# A minibinder for the strands and loops of a cupin domain

This site posed a problem of mixed chemistry. The target, a cupin domain-containing protein from Pseudomonadota, offered nonpolar side chains on its strands, bordered by loops bearing both positive and negative charges. A binder had to cover the greasy surface while accommodating the polar groups around it. All structures and binding effects described here were computed, not measured, and may be mistaken.

Target sequence: MALQHAQSGEIIRPLSAEPQAELRSQALVSTPSLEIMRLVLKAGHVVPSHAVAGPITIHCLQGVIEVQAEGRWQRLHNNELMYLAENAEHALQVIADTVTLVTIQRLPRGF

Starting binder, 78 residues: GALYYIKVDAEVTKKSDNIYTVKVTVTDYDGNVYEKEDEYNADEDLGFVMFRFEDENGNRNSVFILEDWIFDHAAKAR

The two are predicted to dock like this:
């Protein structure tokens, strides 16, 4: 296993790195039905408009990001979370250096 | 609508200092294969590369290849 993902029942500490390692963007959980990504992004970073085939949450743990969805930009601060439905177009702009969790439910074919 | 996939394969090649070529291959449930390639510049601290896929019917999905994965797999490809 090249990357270590959390197993069922393990505690994830998204703001902590292994000793003598820096926080990086990485998958914390990756299963056929669920992805949890930690994004570590600097102010000024832009993720252009896109959609994901499943509902998502965008959870700002640290910093400030803006999310464009449903025709408007909305700002997320520490410990604020946004839910987006499957196929909702969205873009992201980092306002202050962030650690953000993105959780994706992977939907099977036929929805 | 949504473009659902059953398989995502990714490859990374170190092109030069701090520049990586990342190739993603997606297979959908009908067996169609989609490929895209982009560069990741570690000096820009971008954290990931995003690939957007769309089929002929306008169904879409996105795949994210995270920096930690890129570094890990480039080291092993040596």

Mutations always refer to the binder. Each variant was made from, and compared with, the parent sequence, meaning the best design up to that point.

## The fourth strand and nearby loops

The first variant was Y4M/F48N. Binder Tyr4, in a loop, lay against target Pro108 and Arg109, while Phe48, on the fourth strand, covered target Leu39, Leu41 and Val47. With both mutations in place, the target was predicted to be engaged far worse than by the parent sequence. No reliable binding arrangement emerged. A small polar amide is a poor match for a nonpolar patch, but two rings were lost together and either could have mattered.

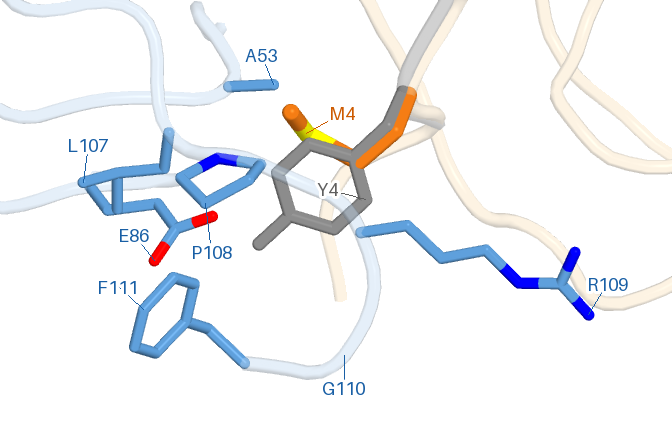
Y4M, with the variant overlaid on the earlier pose near target Pro108 and Arg109, showing the old side chain in gray, the new one in orange and target residues in blue. Here and below, any dashes link polar atoms that lie close in one sampled model; some don't hold up in repeat predictions, and the text doesn't count them.

L46V/H73R changed loop residue Leu46, which touched target His45, and helix residue His73, which had no lasting target contact. The modelled interface became neither appreciably stronger nor weaker, and the parent sequence was kept. Val46 still reached His45 and Arg73 found no steady partner, so little had changed, although binder Phe48 lost touch with target Val47.

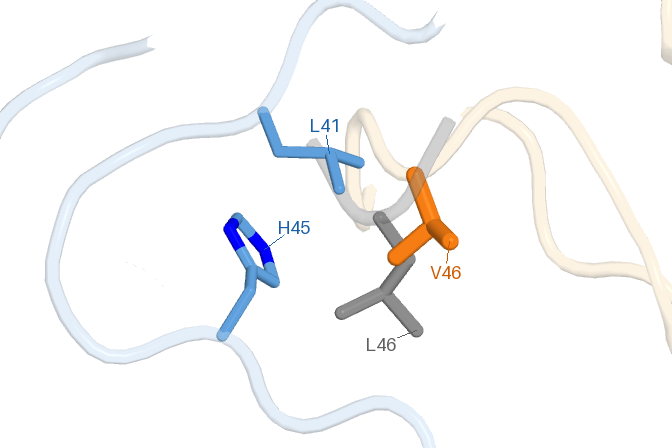
L46V beside target Leu41 and His45.

## The fifth strand and its neighbours

L66F altered a fifth-strand leucine that rested on target Ser25, Gln26, Ala27 and Met37. This binder was expected to bind more avidly than the parent sequence, and it became the new parent. Phe66 kept those partners and added target Leu39, suggesting that the broader ring filled the surface more fully. Elsewhere, binder Asn61 gained contact with target Val52, while Asp45 and Asp68 eased away from target Lys42 and Gln26, respectively.

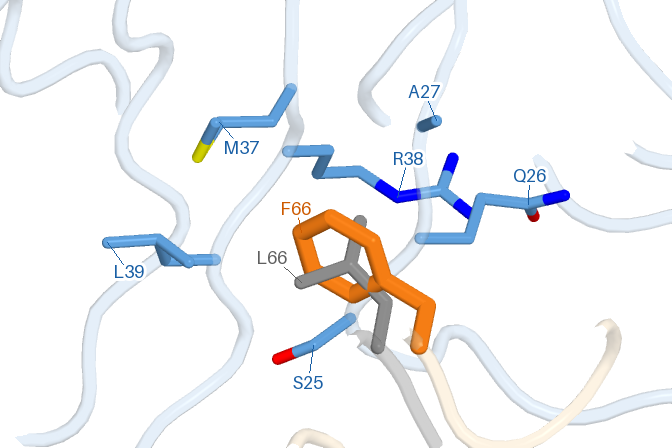
L66F among target Ser25, Gln26, Ala27, Met37 and Leu39.

F66A then removed the ring spanning that patch from target Ser25 to Leu39. The predicted complex was far weaker. Ala66 only grazed target Gln26 and Ala27, the binder shifted, and its hydrogen bonds from Asn61 and Ser62 to target Arg106 disappeared. A methyl group was probably too small to seat this end of the strand.

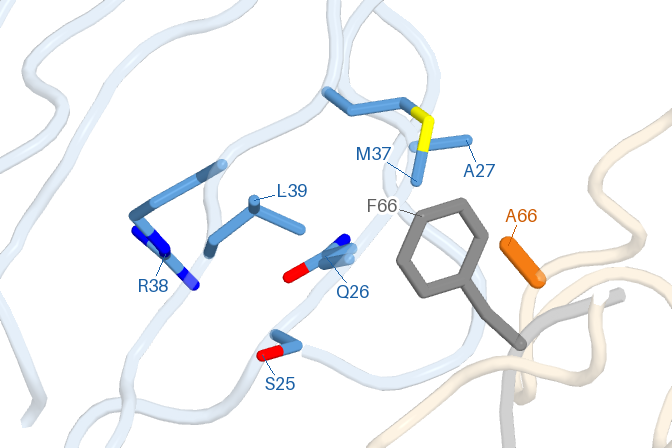
F66A beside target Gln26, Ala27, Met37 and Leu39.

In F64E/D72S, the outgoing fifth-strand Phe64 had contacted target Met37 and His50, and helix residue Asp72 had touched target Leu3. Computed affinity decreased relative to the parent sequence. Glu64 still met Met37 but brought a negative charge close to target Glu35, while Ser72 hydrogen-bonded to the backbone of target Met1. Charge repulsion and the missing ring were plausible causes, though neither mutation was tested alone.

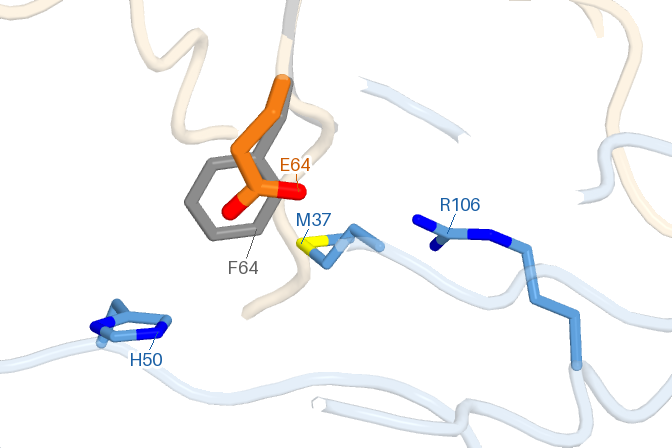
F64E near target Met37, His50 and Arg106.

## Polar contacts along the strands

R52N/E67P replaced fourth-strand Arg52, which leaned on target His50 and hydrogen-bonded to the Ser49 backbone, and helix residue Glu67, which formed a salt bridge with target Arg24. The change was predicted to hurt binding. Asn52 scarcely reached its former partners, and Pro67 merely brushed target Ser25. The shorter amide and the missing charge each removed a polar link, and either could explain the decline.

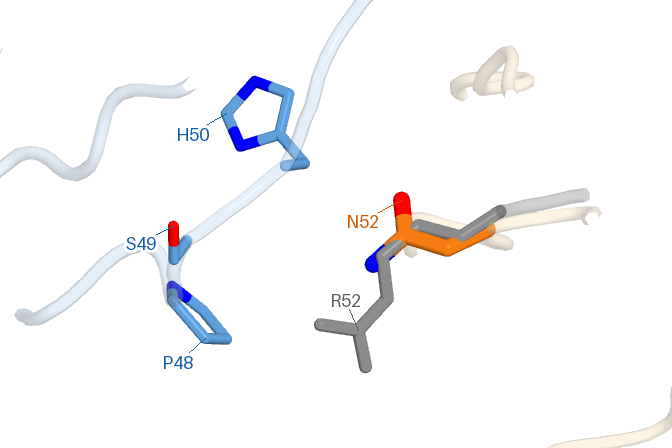
R52N next to target Pro48, Ser49 and His50.

D30M/M50R changed loop residue Asp30, the salt-bridge partner of target Arg109, and fourth-strand Met50, which lay over target Pro48 and His50. The target was predicted to be engaged far worse than by the parent sequence. The model could not place the binder with confidence. Losing an ion pair and putting a charge at a packing position were both possible causes.

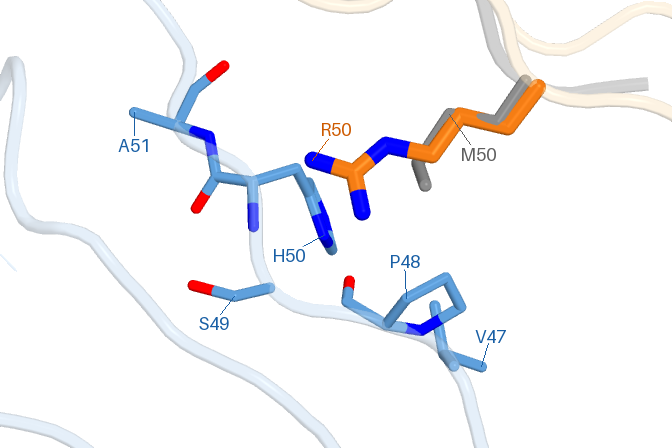
M50R, with the variant overlaid on the earlier pose near target Val47, Pro48 and His50.

S62T added a methyl group to a fifth-strand serine that touched target His50 and hydrogen-bonded to the Ala51 backbone and to Arg106. The modelled interface stayed about as strong, so the parent sequence remained. Thr62 retained the His50 and Ala51 contacts but lost the bond to Arg106. Its similar hydroxyl and unchanged backbone pairing probably preserved what mattered most.

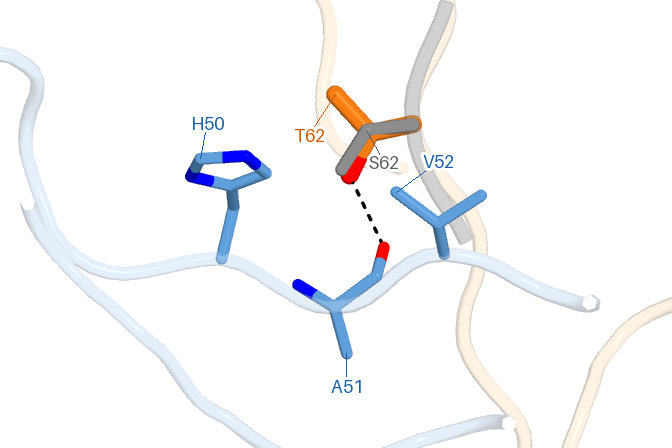
S62T alongside target His50, Ala51 and Val52.

## Loops at the rim

D30L/L46F replaced binder Asp30, paired with target Arg109, and Leu46, then touching target Leu41 and His45. This binder was expected to bind less avidly than the parent sequence. Leu30 made only glancing contact with Arg109, and Phe46, despite its size, met only His45. The broken salt bridge may have been responsible, but a poorly fitting ring could also have contributed.

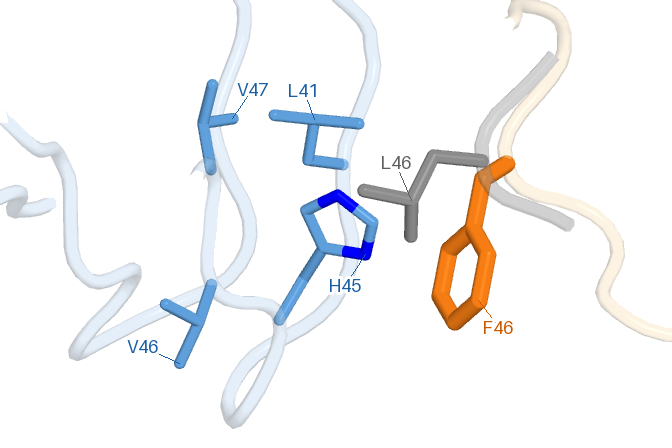
L46F near target Leu41, His45 and Val47.

Y5E/F48V changed loop residue Tyr5, which nestled against target Pro32, Arg106, Leu107 and Pro108, and Phe48, which covered target Leu39 and Val47. The predicted complex was far weaker, with no trustworthy arrangement to inspect. Both variants lacking Phe48 had now fared badly, consistent with a need for bulk there, but each had also lost a tyrosine.

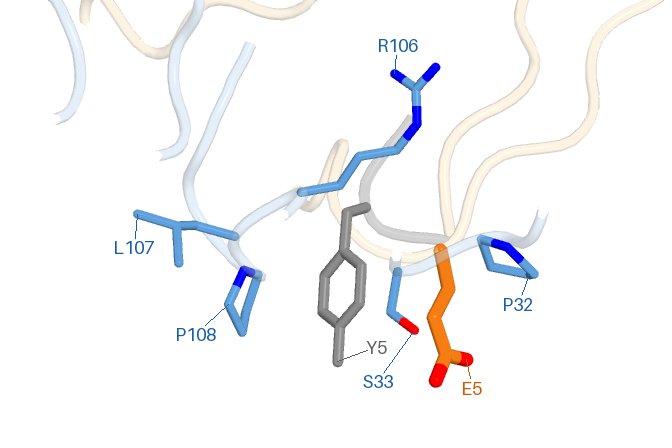
Y5E near target Pro32, Arg106, Leu107 and Pro108.

I6L/N57K altered first-strand Ile6, in contact with target Arg106, and loop residue Asn57, which just skimmed target Arg109. Computed affinity roughly matched that of the parent sequence, which was retained. Leu6 and Lys57 reproduced the old contacts, as might be expected of an isomer swap and a change at the fringe of the site.

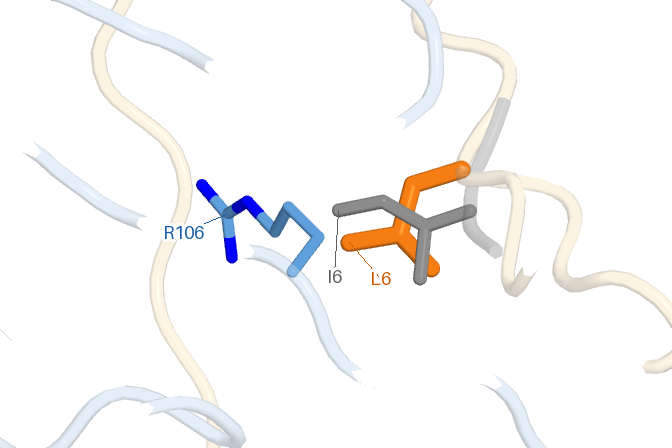
I6L beside target Arg106.

## Charged residues on the fifth strand and helix

R60G removed the fifth-strand arginine that formed a salt bridge with target Glu89. The change was predicted to hurt binding severely. No dependable docking was found. This single mutation pointed to a need for the ion pair, although glycine may also have loosened the strand.

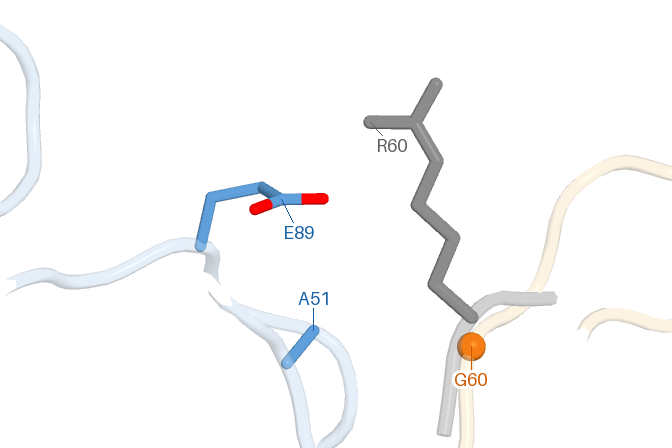
R60G near target Ala51 and Glu89.

D68L replaced a helix aspartate that had only marginal contact with target Gln26. With leucine in place, the target was predicted to be engaged far worse than by the parent sequence. The binder's position became uncertain, and so slight a contact did not explain the loss. Aspartate often stabilizes the beginning of a helix, so a structural role was possible.

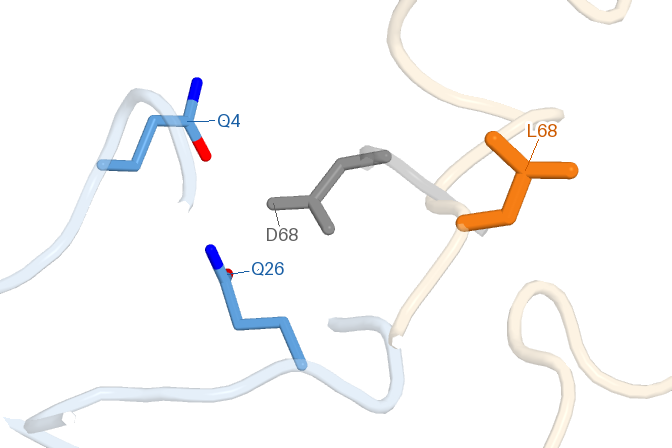
D68L, with the variant overlaid on the earlier pose near target Gln4 and Gln26.

R60F exchanged the arginine paired with target Glu89 for an aromatic ring. The modelled interface became far weaker. Phe60 settled against target Ala51 and the binder moved, separating its Phe48 from target Leu39 and its Arg52 from target Ser49 and His50. Since neither glycine nor a bulky ring could stand in, the position probably required arginine's positive charge and reach.

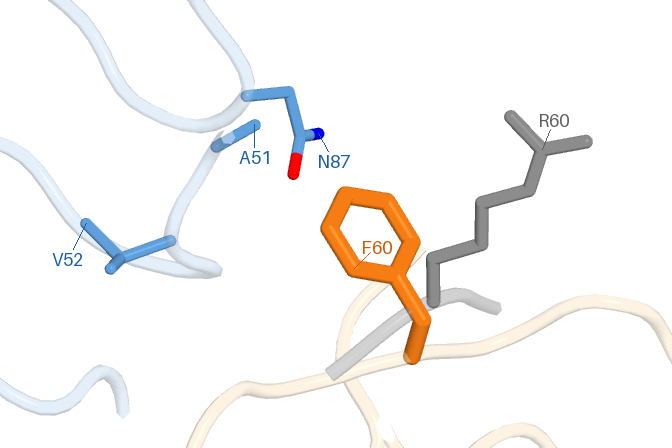
R60F near target Ala51, Val52 and Asn87, with the old binder overlaid on the new pose.

## The amino terminus, loops and aromatic contacts

I6T/L46G trimmed binder Ile6, which touched target Arg106, and Leu46, which touched target Leu41 and His45. This binder was expected to bind more avidly than the parent sequence, and it took over as parent. Thr6 made no persistent contact, whereas the Gly46 backbone hydrogen-bonded to target Ser25. Binder Ala2 and Tyr4 gained contact with target Ala53, and Tyr4 formed a hydrogen bond to target Glu86, while the bonds to Arg106 were lost.

Glycine may have let the loop adopt a shape unavailable to leucine, valine or phenylalanine, but its effect was not separated from that of Thr6. The new Tyr4 contacts had also appeared in weaker variants, so they could not explain the gain alone.

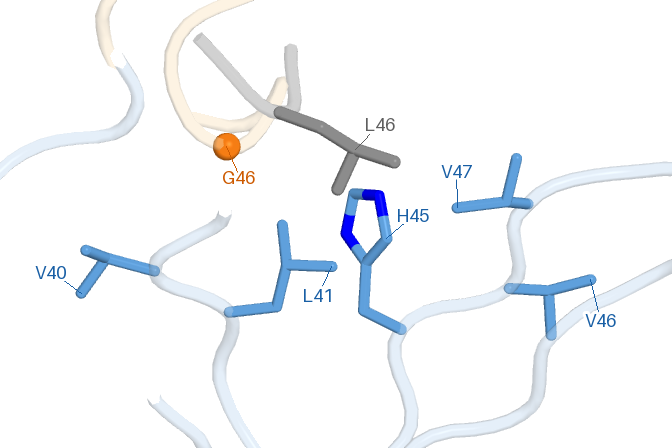
L46G near target Leu41, His45 and Val47.

G1E added an acidic side chain to the binder's first residue, whose backbone hydrogen-bonded to target Asn87. The predicted complex was essentially no different, and the parent sequence stood. Glu1 kept the same bond, which presumably did not depend on the side chain.

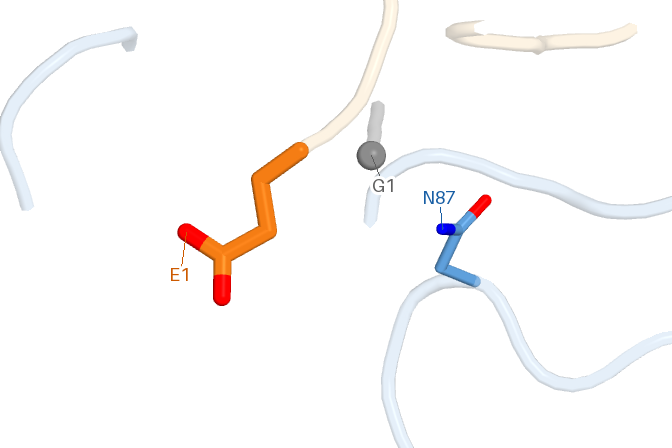
G1E beside target Asn87.

Y29E/F66H replaced loop residue Tyr29, which lay against target Arg109, and Phe66, which covered target Ser25, Gln26, Ala27 and Met37. Computed affinity fell far below that of the parent sequence. Glu29 only brushed target Pro108. His66 gained a hydrogen bond to target Glu35 but lost Ser25, and binder Asp68 lost its bond to target Gln26. A smaller, polar ring may have suited the patch poorly, though the loss of Tyr29 could have mattered as much.

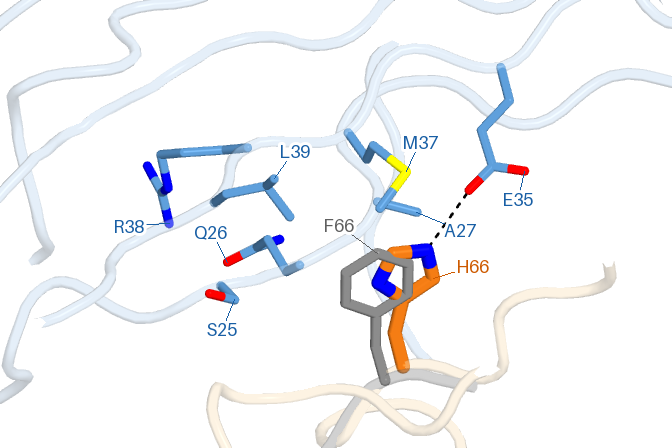
F66H among target Gln26, Ala27, Glu35 and Met37.

## What the site favors

The best design carried I6T/L46G/L66F. It was predicted to bind far better than the starting binder, with a confidently modelled interface.

Final binder: GALYYTKVDAEVTKKSDNIYTVKVTVTDYDGNVYEKEDEYNADEDGGFVMFRFEDENGNRNSVFIFEDWIFDHAAKAR

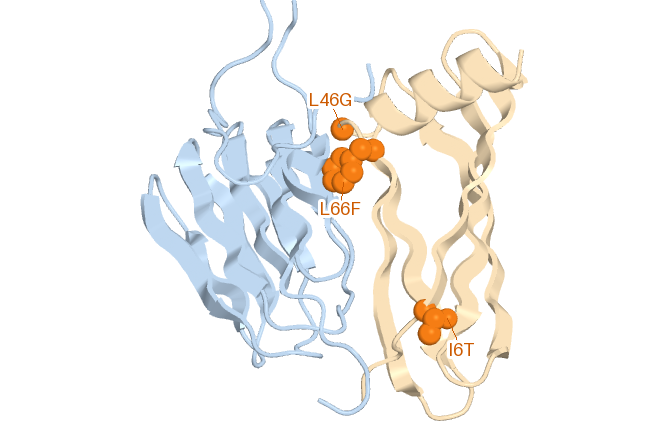
The whole final complex, with the target in pale blue, the binder in pale orange and side chains that differ from the start as orange spheres.

The predictions favored large nonpolar side chains over the target's strands. The clearest case was binder Phe66 over target Ala27 and Met37, where phenylalanine outdid leucine and alanine. Binder Phe48 at target Leu39, Phe64 at Met37 and Met50 at Pro48 and His50 also seemed worth keeping, as did Tyr4, Tyr5 and Tyr29, although all were changed only in pairs.

Around that core, the predictions favored binder Arg60 opposite target Glu89, and Asp68 on the helix. Paired mutations gave weaker support to binder Asp30 with target Arg109, Glu67 with Arg24, and Arg52 with the Ser49 backbone. Serine or threonine served at binder position 62 against the target's Ala51 backbone, Gly46 was favored together with Thr6, and positions 1, 57 and 73 tolerated the changes tried. The modelled outcomes argued against shrinking the aromatic contacts or making them polar, placing an acid near target Glu35, and trading salt bridges for hydrophobic bulk.